Nanobody mutations against an Omnitrophota cytotoxin

A tryptophan, the largest of the amino acids, sits on a strand of this target among leucine, isoleucine and phenylalanine side chains. Together with a helix and several loops, these strand residues form the site considered here. The target is a cytotoxin, or possibly one domain of it, from an unclassified member of Candidatus Omnitrophota, and the binder is a nanobody (VHH). All structures and binding effects described here come from a computer model, and none is measured.

Target sequence: MRVFYFNSFLRVFKKFSCQQQAQINSAVAGFISCLENKTPASSGIGLKKLTSQLWEIRIGIDLRVVFSIDQDALNLVFIGNHDEIRKYLKHNNR

Starting nanobody sequence: DVQLQESGGGLVQAGGSLRLSCAASGSISDILGMGWWRQAPGKEREFVARIFPNGWERLADSVKGRFTISIDSAENTLALQMNRLKPEDTAVYYCFALEHDFYWGQGTQVTVSS

Backbone model:
Amino acid sequence: MRVFYFNSFLRVFKKFSCQQQAQINSAVAGFISCLENKTPASSGIGLKKLTSQLWEIRIGIDLRVVFSIDQDALNLVFIGNHDEIRKYLKHNNR
Amino acid sequence: DVQLQESGGGLVQAGGSLRLSCAASGSISDILGMGWWRQAPGKEREFVARIFPNGWERLADSVKGRFTISIDSAENTLALQMNRLKPEDTAVYYCFALEHDFYWGQGTQVTVSS
Repeated sequence: MRVFYFNSFLRVFKKFSCQQQAQINSAVAGFISCLENKTPASSGIGLKKLTSQLWEIRIGIDLRVVFSIDQDALNLVFIGNHDEIRKYLKHNNR
Repeated sequence: DVQLQESGGGLVQAGGSLRLSCAASGSISDILGMGWWRQAPGKEREFVARIFPNGWERLADSVKGRFTISIDSAENTLALQMNRLKPEDTAVYYCFALEHDFYWGQGTQVTVSS
């Protein structure tokens, strides 16, 4: 599986502390492992469909990653809390 | 929650074929991905194949070239075509769906005799 990081994701990601970045990276790696079927089941993966092509996963108490899957590519589109994701979707669904 | 029901298992001789089906409750378009795992007696569950609604699929190395996975959106079903079956393919085959979490079917037995 190929993984692409969108600028919209990276711009927010870079504002997190090193410790938070490591937690986010670990959660994303765990999700990729599930998608690549290296783990048989996820415990509380917290997926939600946002649009026909966009999904979110919960990776912390208040933190979620917006992603899409296009062919064999996982696109990491955005990261934020519930309200930040709602704002992101409004600005990008014109 | 998604409910999954497998069918199509049975007894087949080595070199034979079987087609497994998995019916899902609810629209497959609301499911991120679906697939198959299997569990042989005394072993842990093993990945077999998965597919996303966008057509992206992956098969385990042990079944590549022999198994084909597909989604029938009109019938809201997942299928696994298993060709050139071997005794080591003997297992209970579980359908799974990834919606807001992982959901598993109850399993269907596949037995391949030598």

Residues are numbered sequentially along each chain, without an antibody numbering scheme. At the start, Leu32 in the binder's CDR1 loop lies against the target's Trp55, Phe67 and Ile69. The binder's CDR2 meets the target around Leu35 and Ile69, its CDR3 runs alongside the target from Gly44 to Leu47, and its framework touches the target's loop from Asn37 to Pro40. Each trial mutates the best nanobody so far, called the reference, and is compared with it.

1. Is the pair L98W and E99G, both in CDR3, a favourable change for binding the target? Yes, it is predicted to be favourable. The binder's Leu98 rests against the target's Leu47, whereas Trp98 also reaches Phe31, Cys34, Leu35 and Ala41 and forms a hydrogen bond to the target's Ile45 backbone. The binder's Glu99 only grazes the target's Leu47 and Trp55, while Gly99 makes a backbone-to-backbone hydrogen bond with that leucine. Hydrogen bonds from the binder's Ser29 and Asp101 are lost. The broad indole ring plausibly fills a hydrophobic space, and glycine may let the loop settle closer, but their effects cannot be separated here. Both mutations enter the reference.

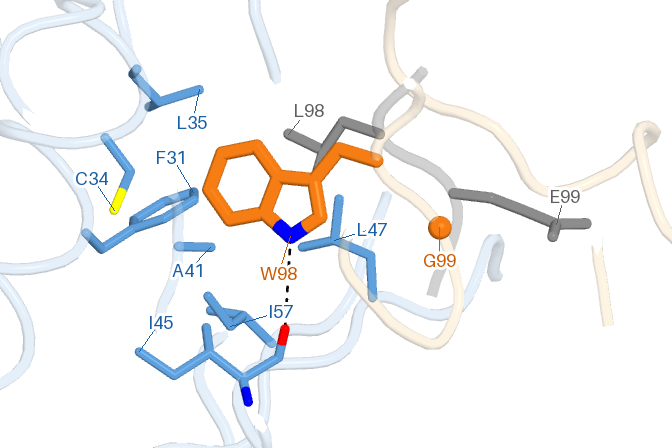
L98W and E99G near the target's Phe31, Cys34, Leu35, Ile45 and Leu47, with old side chains in gray, new ones in orange and target residues in blue. These views use one predicted model apiece and draw its polar contacts as dashes; the discussion ignores those that don't recur across predictions.

2. What happens to binding when G33M in CDR1 is introduced with N54S in CDR2? Predicted binding increases. The binder's Gly33 has no consistent contact, and Met33 just reaches the target's Cys34, Leu35 and Asn37. The binder's Asn54 brushes the target's Ile69, a touch that Ser54 gives up. The binder's Arg58 gains a hydrogen bond to the target's Glu36 backbone, while its Arg50 loses bonds to Cys34 and Asn37. Methionine may add useful nonpolar surface beside the helix, though these mixed changes do not clearly explain the gain. Both mutations are carried forward.

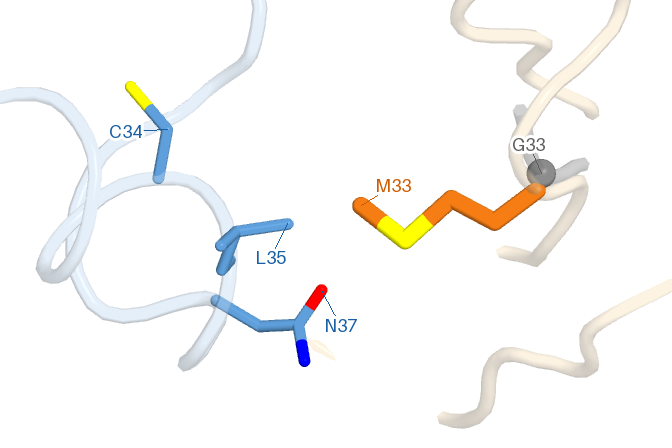
G33M beside the target's Cys34, Leu35 and Asn37.

3. How should the variant with L32S in CDR1 and R58H in CDR2 be ranked against the reference? Far below it in predicted binding. The model cannot place this variant on the target with confidence, so only the old contacts are available. The binder's Leu32 nestles among the target's Leu47, Trp55, Phe67 and Ile69, and its Arg58 bonds to the target's Glu36 backbone. A small, polar serine would leave that hydrophobic patch poorly covered, and histidine has less reach than arginine. Either could contribute, and neither is kept.

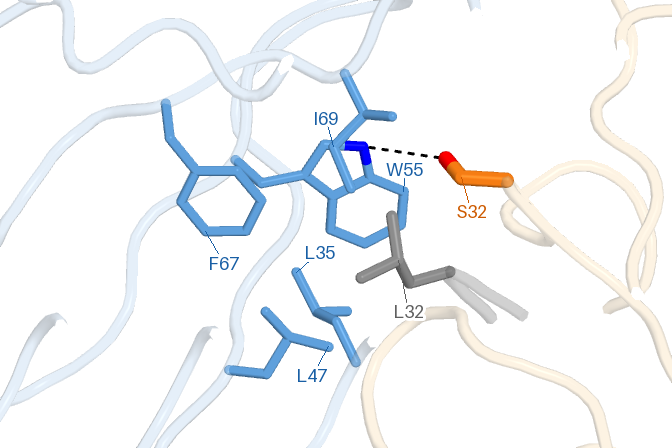
L32S with the target's Leu35, Leu47, Trp55, Phe67 and Ile69.

4. Does I31L in CDR1 improve binding to the target? No, it is predicted to be roughly neutral. The binder's Ile31 and its replacement, Leu31, both make only glancing contact with the target's Trp55. A few contacts shift elsewhere, including loss of the hydrogen bond between the binder's Gly99 and the target's Leu47. Two nonpolar side chains of equal size seem interchangeable at this edge of the interface. The reference keeps Ile31.

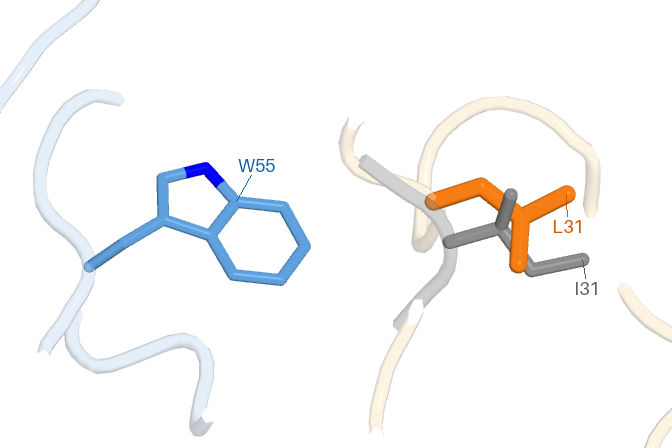
I31L next to the target's Trp55.

5. Does L32R in CDR1, together with F52L in CDR2, compromise binding relative to the reference? Yes, predicted binding is severely compromised. No reliable arrangement of the complex emerges. In the reference, the binder's Leu32 occupies the patch around the target's Trp55, and its Phe52 leans on the target's Ile69. Arginine would bring a charge among nonpolar side chains, which is usually costly, while leucine at 52 is smaller but still hydrophobic. Chemistry makes L32R the likelier cause, although this pair alone cannot show it. The reference is unchanged.

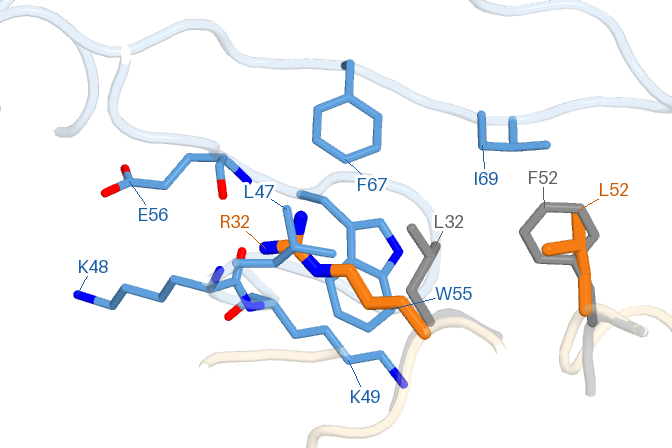
L32R and F52L, laid onto the earlier design's pose, near the target's Leu47, Lys49, Trp55, Phe67 and Ile69.

6. Could R58N in CDR2 and F102N in CDR3 give the binder a tighter hold on the target? No, the predicted hold stays similar. The binder's Arg58 bonds to the target's Glu36 backbone, whereas Asn58 rests against the target's Lys38. The binder's Phe102 touches the target's Ala41 and Ile45, and Asn102 keeps the Ala41 contact while adding a hydrogen bond to its backbone. Both positions face target loops, where exposed backbone and nearby water may make polar side chains easy to accommodate. Neither mutation is adopted.

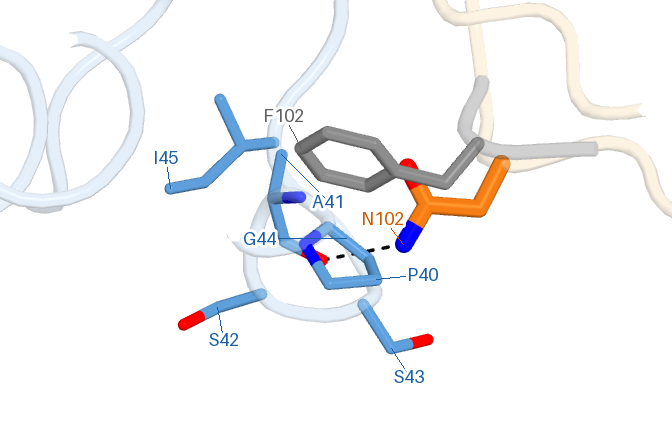
F102N beside the target's loop from Pro40 to Ile45.

7. Is the CDR1 pair I31L and L32R a favourable change for binding the target? No, it is predicted to be strongly unfavourable. Again the model finds no trustworthy placement. The binder's Ile31 only skims the target's Trp55, and I31L alone is about neutral in trial 4, so the damage points to L32R. The likely reason is that a long, charged side chain cannot stand in for leucine among the target's Leu47, Trp55, Phe67 and Ile69. The reference stands.

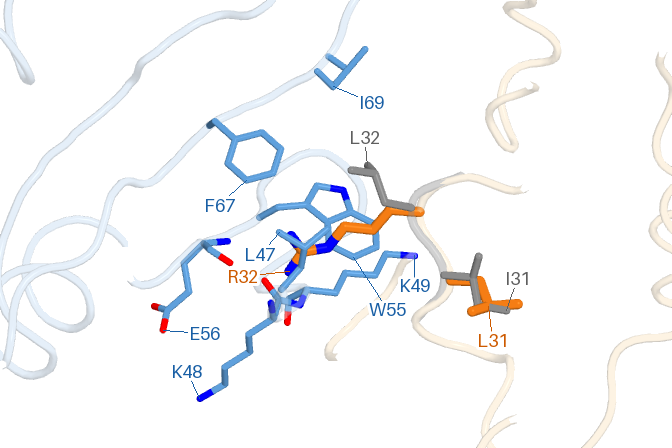
L32R and I31L, laid onto the earlier design's pose, with the target's Leu47, Lys49, Trp55, Phe67 and Ile69.

8. What happens to binding when F102T is introduced in CDR3? Predicted binding stays about where it is. The binder's Phe102 contacts the target's Ala41 and Ile45, and the smaller Thr102 retains only Ala41. That target alanine also gains contact with the binder's Trp98 and loses it with Trp104. Taken with trial 6, this suggests that position 102 does not need an aromatic ring. The mutation is not carried forward.

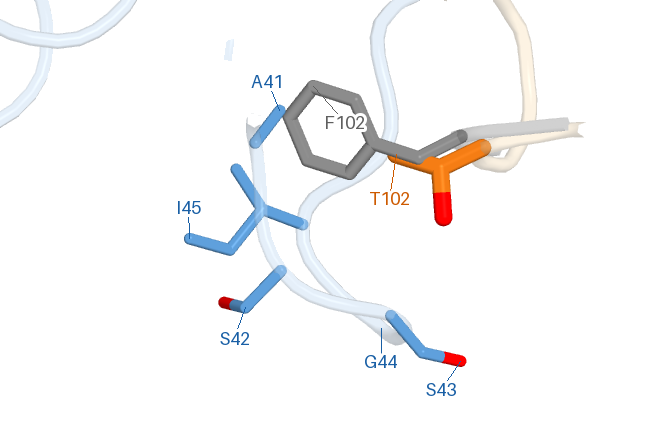
F102T alongside the target's loop from Ala41 to Ile45.

9. How should the CDR3 variant with W98Y and G99R be ranked against the reference? About level with it in predicted binding. Like Trp98, the binder's Tyr98 meets the target's Phe31 and Leu47 and bonds to the Ile45 backbone, though it trades Cys34 and Leu35 for Gly44. The binder's Arg99 merely grazes the target's Leu47, without the backbone bond made by Gly99. Meanwhile the binder's Met33 and Phe102 pick up the target's Leu35 and Cys34, respectively. Tyrosine, another aromatic side chain with a hydrogen-bond donor, appears able to do much of tryptophan's work. The reference keeps Trp98 and Gly99.

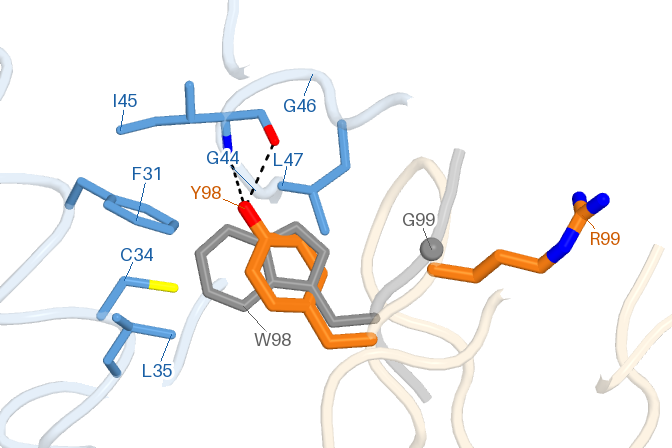
W98Y and G99R near the target's Phe31, Cys34, Leu35, Gly44, Ile45 and Leu47.

10. Does D101N in CDR3 improve binding to the target? No, the prediction is roughly neutral. The binder's Asp101 lightly touches the target's Gly44, and Asn101 is just as loosely placed beside the target's Ser43 and Ile45. The mutation removes a negative charge with little change in shape. That charge has no evident partner on the target, which probably explains the indifference. Asp101 stays.

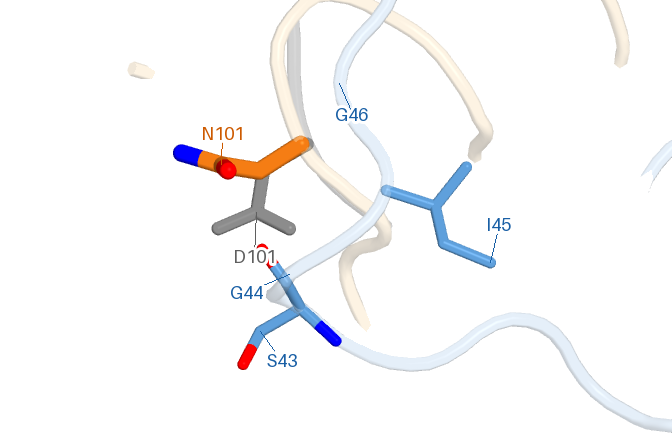
D101N by the target's Ser43, Gly44, Ile45 and Gly46.

11. Does F52K in CDR2 compromise binding relative to the reference? Yes, predicted binding is weaker. The binder's Phe52 lies against the target's Ile69, whereas Lys52 forms a hydrogen bond to that residue's backbone. The binder's Trp56 also loses contact with the target's Ile69, and its Trp104 with Ala41. The new bond apparently does not repay the loss of nonpolar cover over the isoleucine. Phe52 is retained.

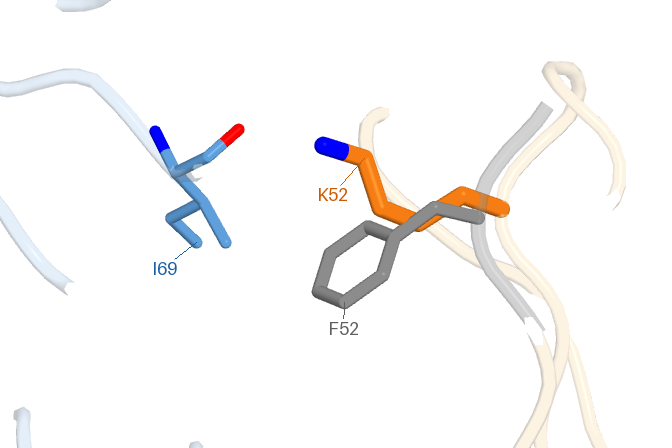
F52K next to the target's Ile69.

12. Could W56A in CDR2 give the binder a tighter hold on the target? Yes, the predicted hold is tighter. The binder's Trp56 contacts the target's Ile69 and Gln71, while Ala56 sits against Gln71 and Asp72. Elsewhere, the binder's Met33 settles against the target's Leu35, its Arg50 bonds to the Leu35 backbone, and its Trp37 meets the target's Lys38. The binder's Gly99 loses its backbone bond, and its Trp104 loses a contact. One reading is that a bulky ring suits this polar target loop poorly, and that removing it lets the nanobody seat differently. Ala56 joins the reference.

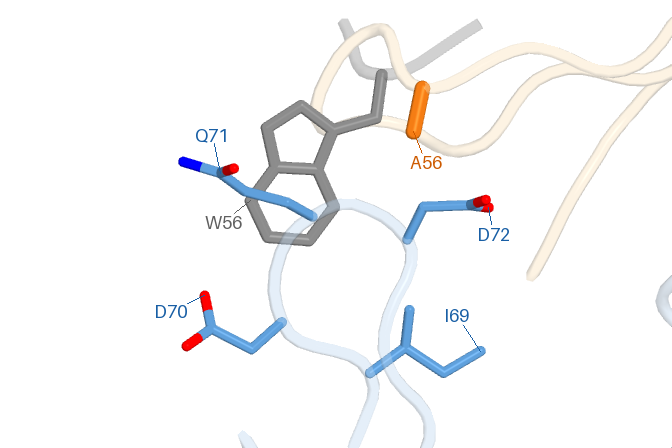
W56A with the target's Ile69, Asp70, Gln71 and Asp72.

13. Is L32V in CDR1, combined with R50Q in CDR2, a favourable change for binding the target? No, it is highly unfavourable in the prediction. The variant has no dependable bound structure to inspect. In the reference, the binder's Leu32 fills the patch around the target's Trp55, and its Arg50 both bonds to the target's Leu35 backbone and forms a salt bridge with Asp72. Valine is hydrophobic but may be too short, and uncharged glutamine cannot make the salt bridge. The loss cannot be assigned to either mutation, and both are dropped.

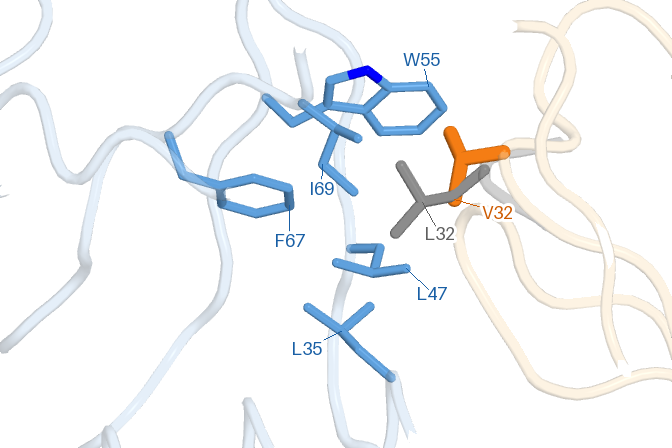
L32V, laid onto the earlier design's pose, among the target's Leu35, Leu47, Trp55, Phe67 and Ile69.

14. What happens to binding when F102I is introduced in CDR3? Predicted binding increases. In the current reference, the binder's Phe102 contacts the target's Thr39 and Pro40, and Ile102 keeps only Pro40. No new contact accounts for the gain. A compact, nonpolar side chain may simply fit better against the proline, although the neutral threonine and asparagine variants were built on an earlier reference and are not directly comparable. Ile102 is carried forward.

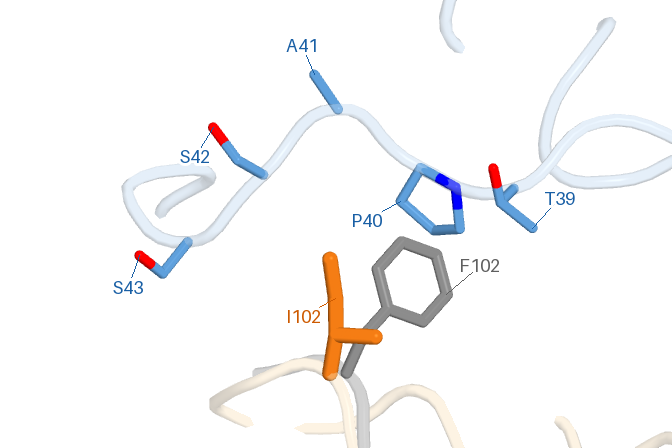
F102I beside the target's loop from Thr39 to Ser43.

15. How should the variant with S29D in CDR1 and H100E in CDR3 be ranked against the reference? Roughly level with it in predicted binding. The binder's Ser29 bonds to the target's Lys49 through its own backbone, so Asp29 can keep the same bond. The binder's His100 brushes the target's Ile45 and Leu47, and Glu100 brushes only Leu47. Although the target has lysines nearby, neither new acid forms a salt bridge, which may be why the added charge brings nothing. Neither mutation is kept.

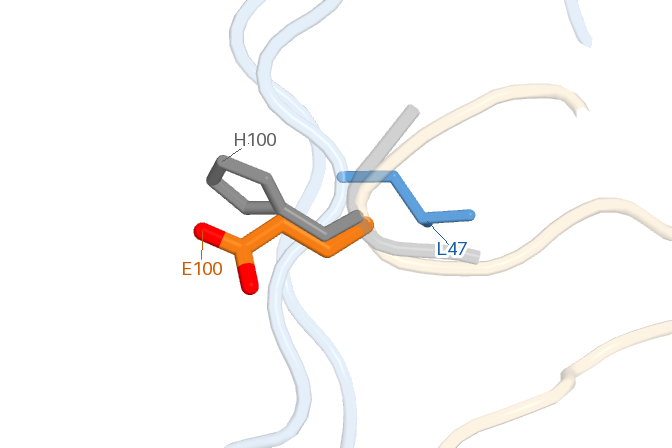
H100E near the target's Leu47.

16. Does H100E alone improve binding to the target? No, it is also predicted to be about neutral. The binder's Glu100 now lies against the target's Lys48, in place of the faint contacts between His100 and the target's Ile45 and Leu47. Opposite charges at an exposed surface are screened by water, so closeness need not bring a benefit. The reference keeps His100.

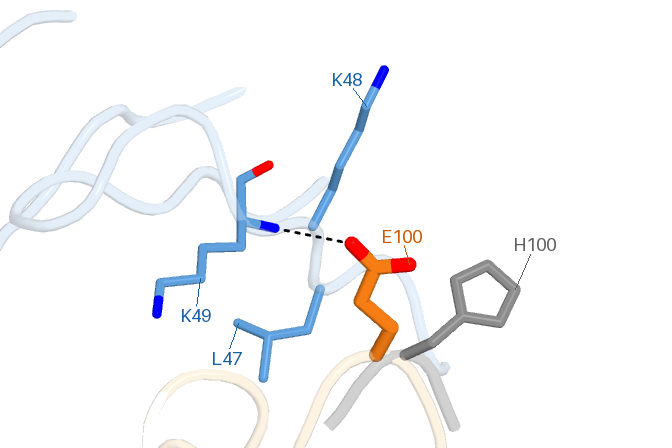
H100E with the target's Leu47, Lys48 and Lys49.

17. Does F52L in CDR2 compromise binding relative to the reference? No, it roughly matches the reference in the prediction. The binder's Phe52 spans the target's Met1, Leu35 and Ile69, while Leu52 holds only Ile69. The binder's Leu32 gains contact with the target's Phe31, and its Arg58 loses a salt bridge to the target's Glu36. Compared with lysine in trial 11, this suggests that nonpolar contact with the target's Ile69 matters more than the ring itself. It also supports L32R as the main problem in trial 5. Phe52 stays.

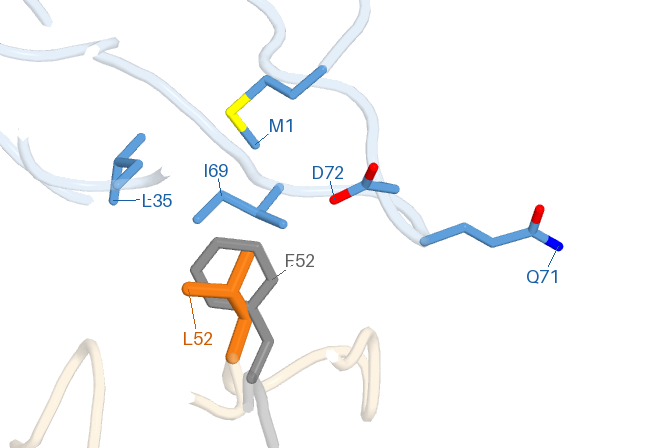
F52L near the target's Met1, Leu35, Ile69, Gln71 and Asp72.

18. Could F52L together with W98L in CDR3 give the binder a tighter hold on the target? No, the predicted hold is much looser. The binder's Trp98 reaches the target's Phe31, Cys34, Leu35, Pro40, Leu47 and Ile57, whereas Leu98 meets only Ile45 and Leu47. The binder's Leu52 now just skims the target around Met1 and Ile69, and its Ile102 loses the target's Pro40. Since F52L alone is about neutral, the fall points to W98L, at least in this combination. Leucine is probably too small for a space that tryptophan or tyrosine can fill. The reference is unchanged.

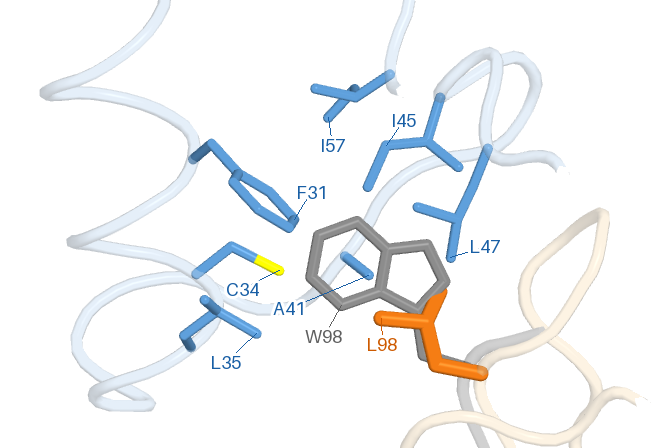
W98L with the target's Phe31, Cys34, Leu35, Ile45, Leu47 and Ile57.

19. Is D30I in CDR1, combined with F52Y in CDR2, a favourable change for binding the target? No, it is predicted to be very unfavourable. The binder's Asp30 grazes the target's Lys49 and Trp55, and Ile30 grazes only Trp55. The binder's Tyr52 keeps the target's Ile69 but loses the Met1 and Leu35 contacts of Phe52, and its Ala56 comes away from the target's Gln71 and Asp72. The added hydroxyl may disturb the seating of CDR2, or losing the aspartate may alter CDR1 or its attraction to the target's lysine. Neither mutation is tested alone, and neither is kept.

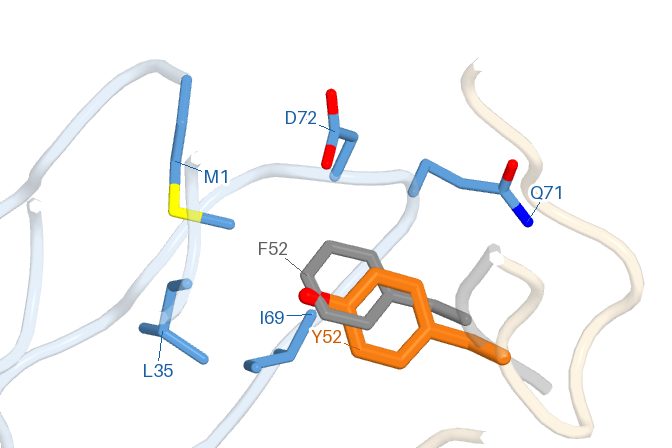
F52Y near the target's Met1, Leu35, Ile69, Gln71 and Asp72.

The best design overall is the reference from trial 14, carrying G33M, N54S, W56A, L98W, E99G and F102I. Its predicted binding is far better than that of the starting nanobody, and its interface is modelled with confidence.

Final nanobody sequence: DVQLQESGGGLVQAGGSLRLSCAASGSISDILMMGWWRQAPGKEREFVARIFPSGAERLADSVKGRFTISIDSAENTLALQMNRLKPEDTAVYYCFAWGHDIYWGQGTQVTVSS

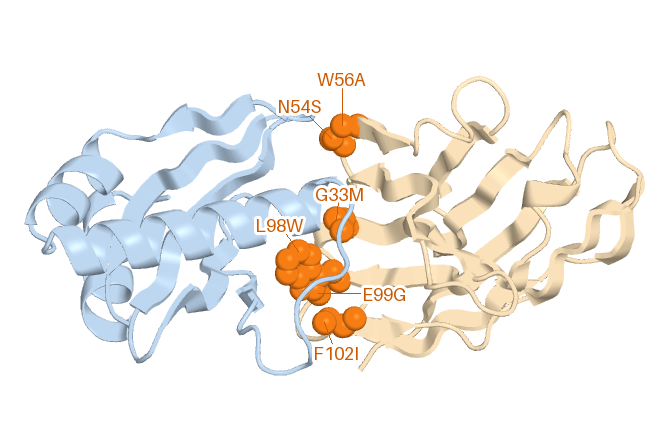
The whole final complex, with the target in pale blue, the binder in pale orange and side chains that differ from the start as orange spheres.

The predictions favour a binder that covers this target's hydrophobic surface from three positions. Binder position 32 suits leucine, set among the target's Leu47, Trp55, Phe67 and Ile69. Every variant that replaces it fares far worse, though always with a second mutation, and the evidence is clearest against arginine. Position 98 suits a large aromatic side chain between the target's Phe31 and Leu47, with tryptophan in the best design, tyrosine apparently tolerated and leucine disfavoured. Position 52 suits phenylalanine or leucine against the target's Ile69. Lysine there is best avoided, and tyrosine is suspect.

Around this core, the predictions favour alanine over tryptophan at binder position 56, facing the target's Gln71 and Asp72, and isoleucine at 102, against the target's Pro40. The binder's Met33 and Arg50 both engage the target's Leu35, and Arg50 also pairs with the target's Asp72, though neither is tested alone. The substitutions tried at binder positions 29, 31, 100 and 101 offer no predicted gain. The model prefers nonpolar side chains sized to their spaces, and it disfavours putting charge into the hydrophobic core.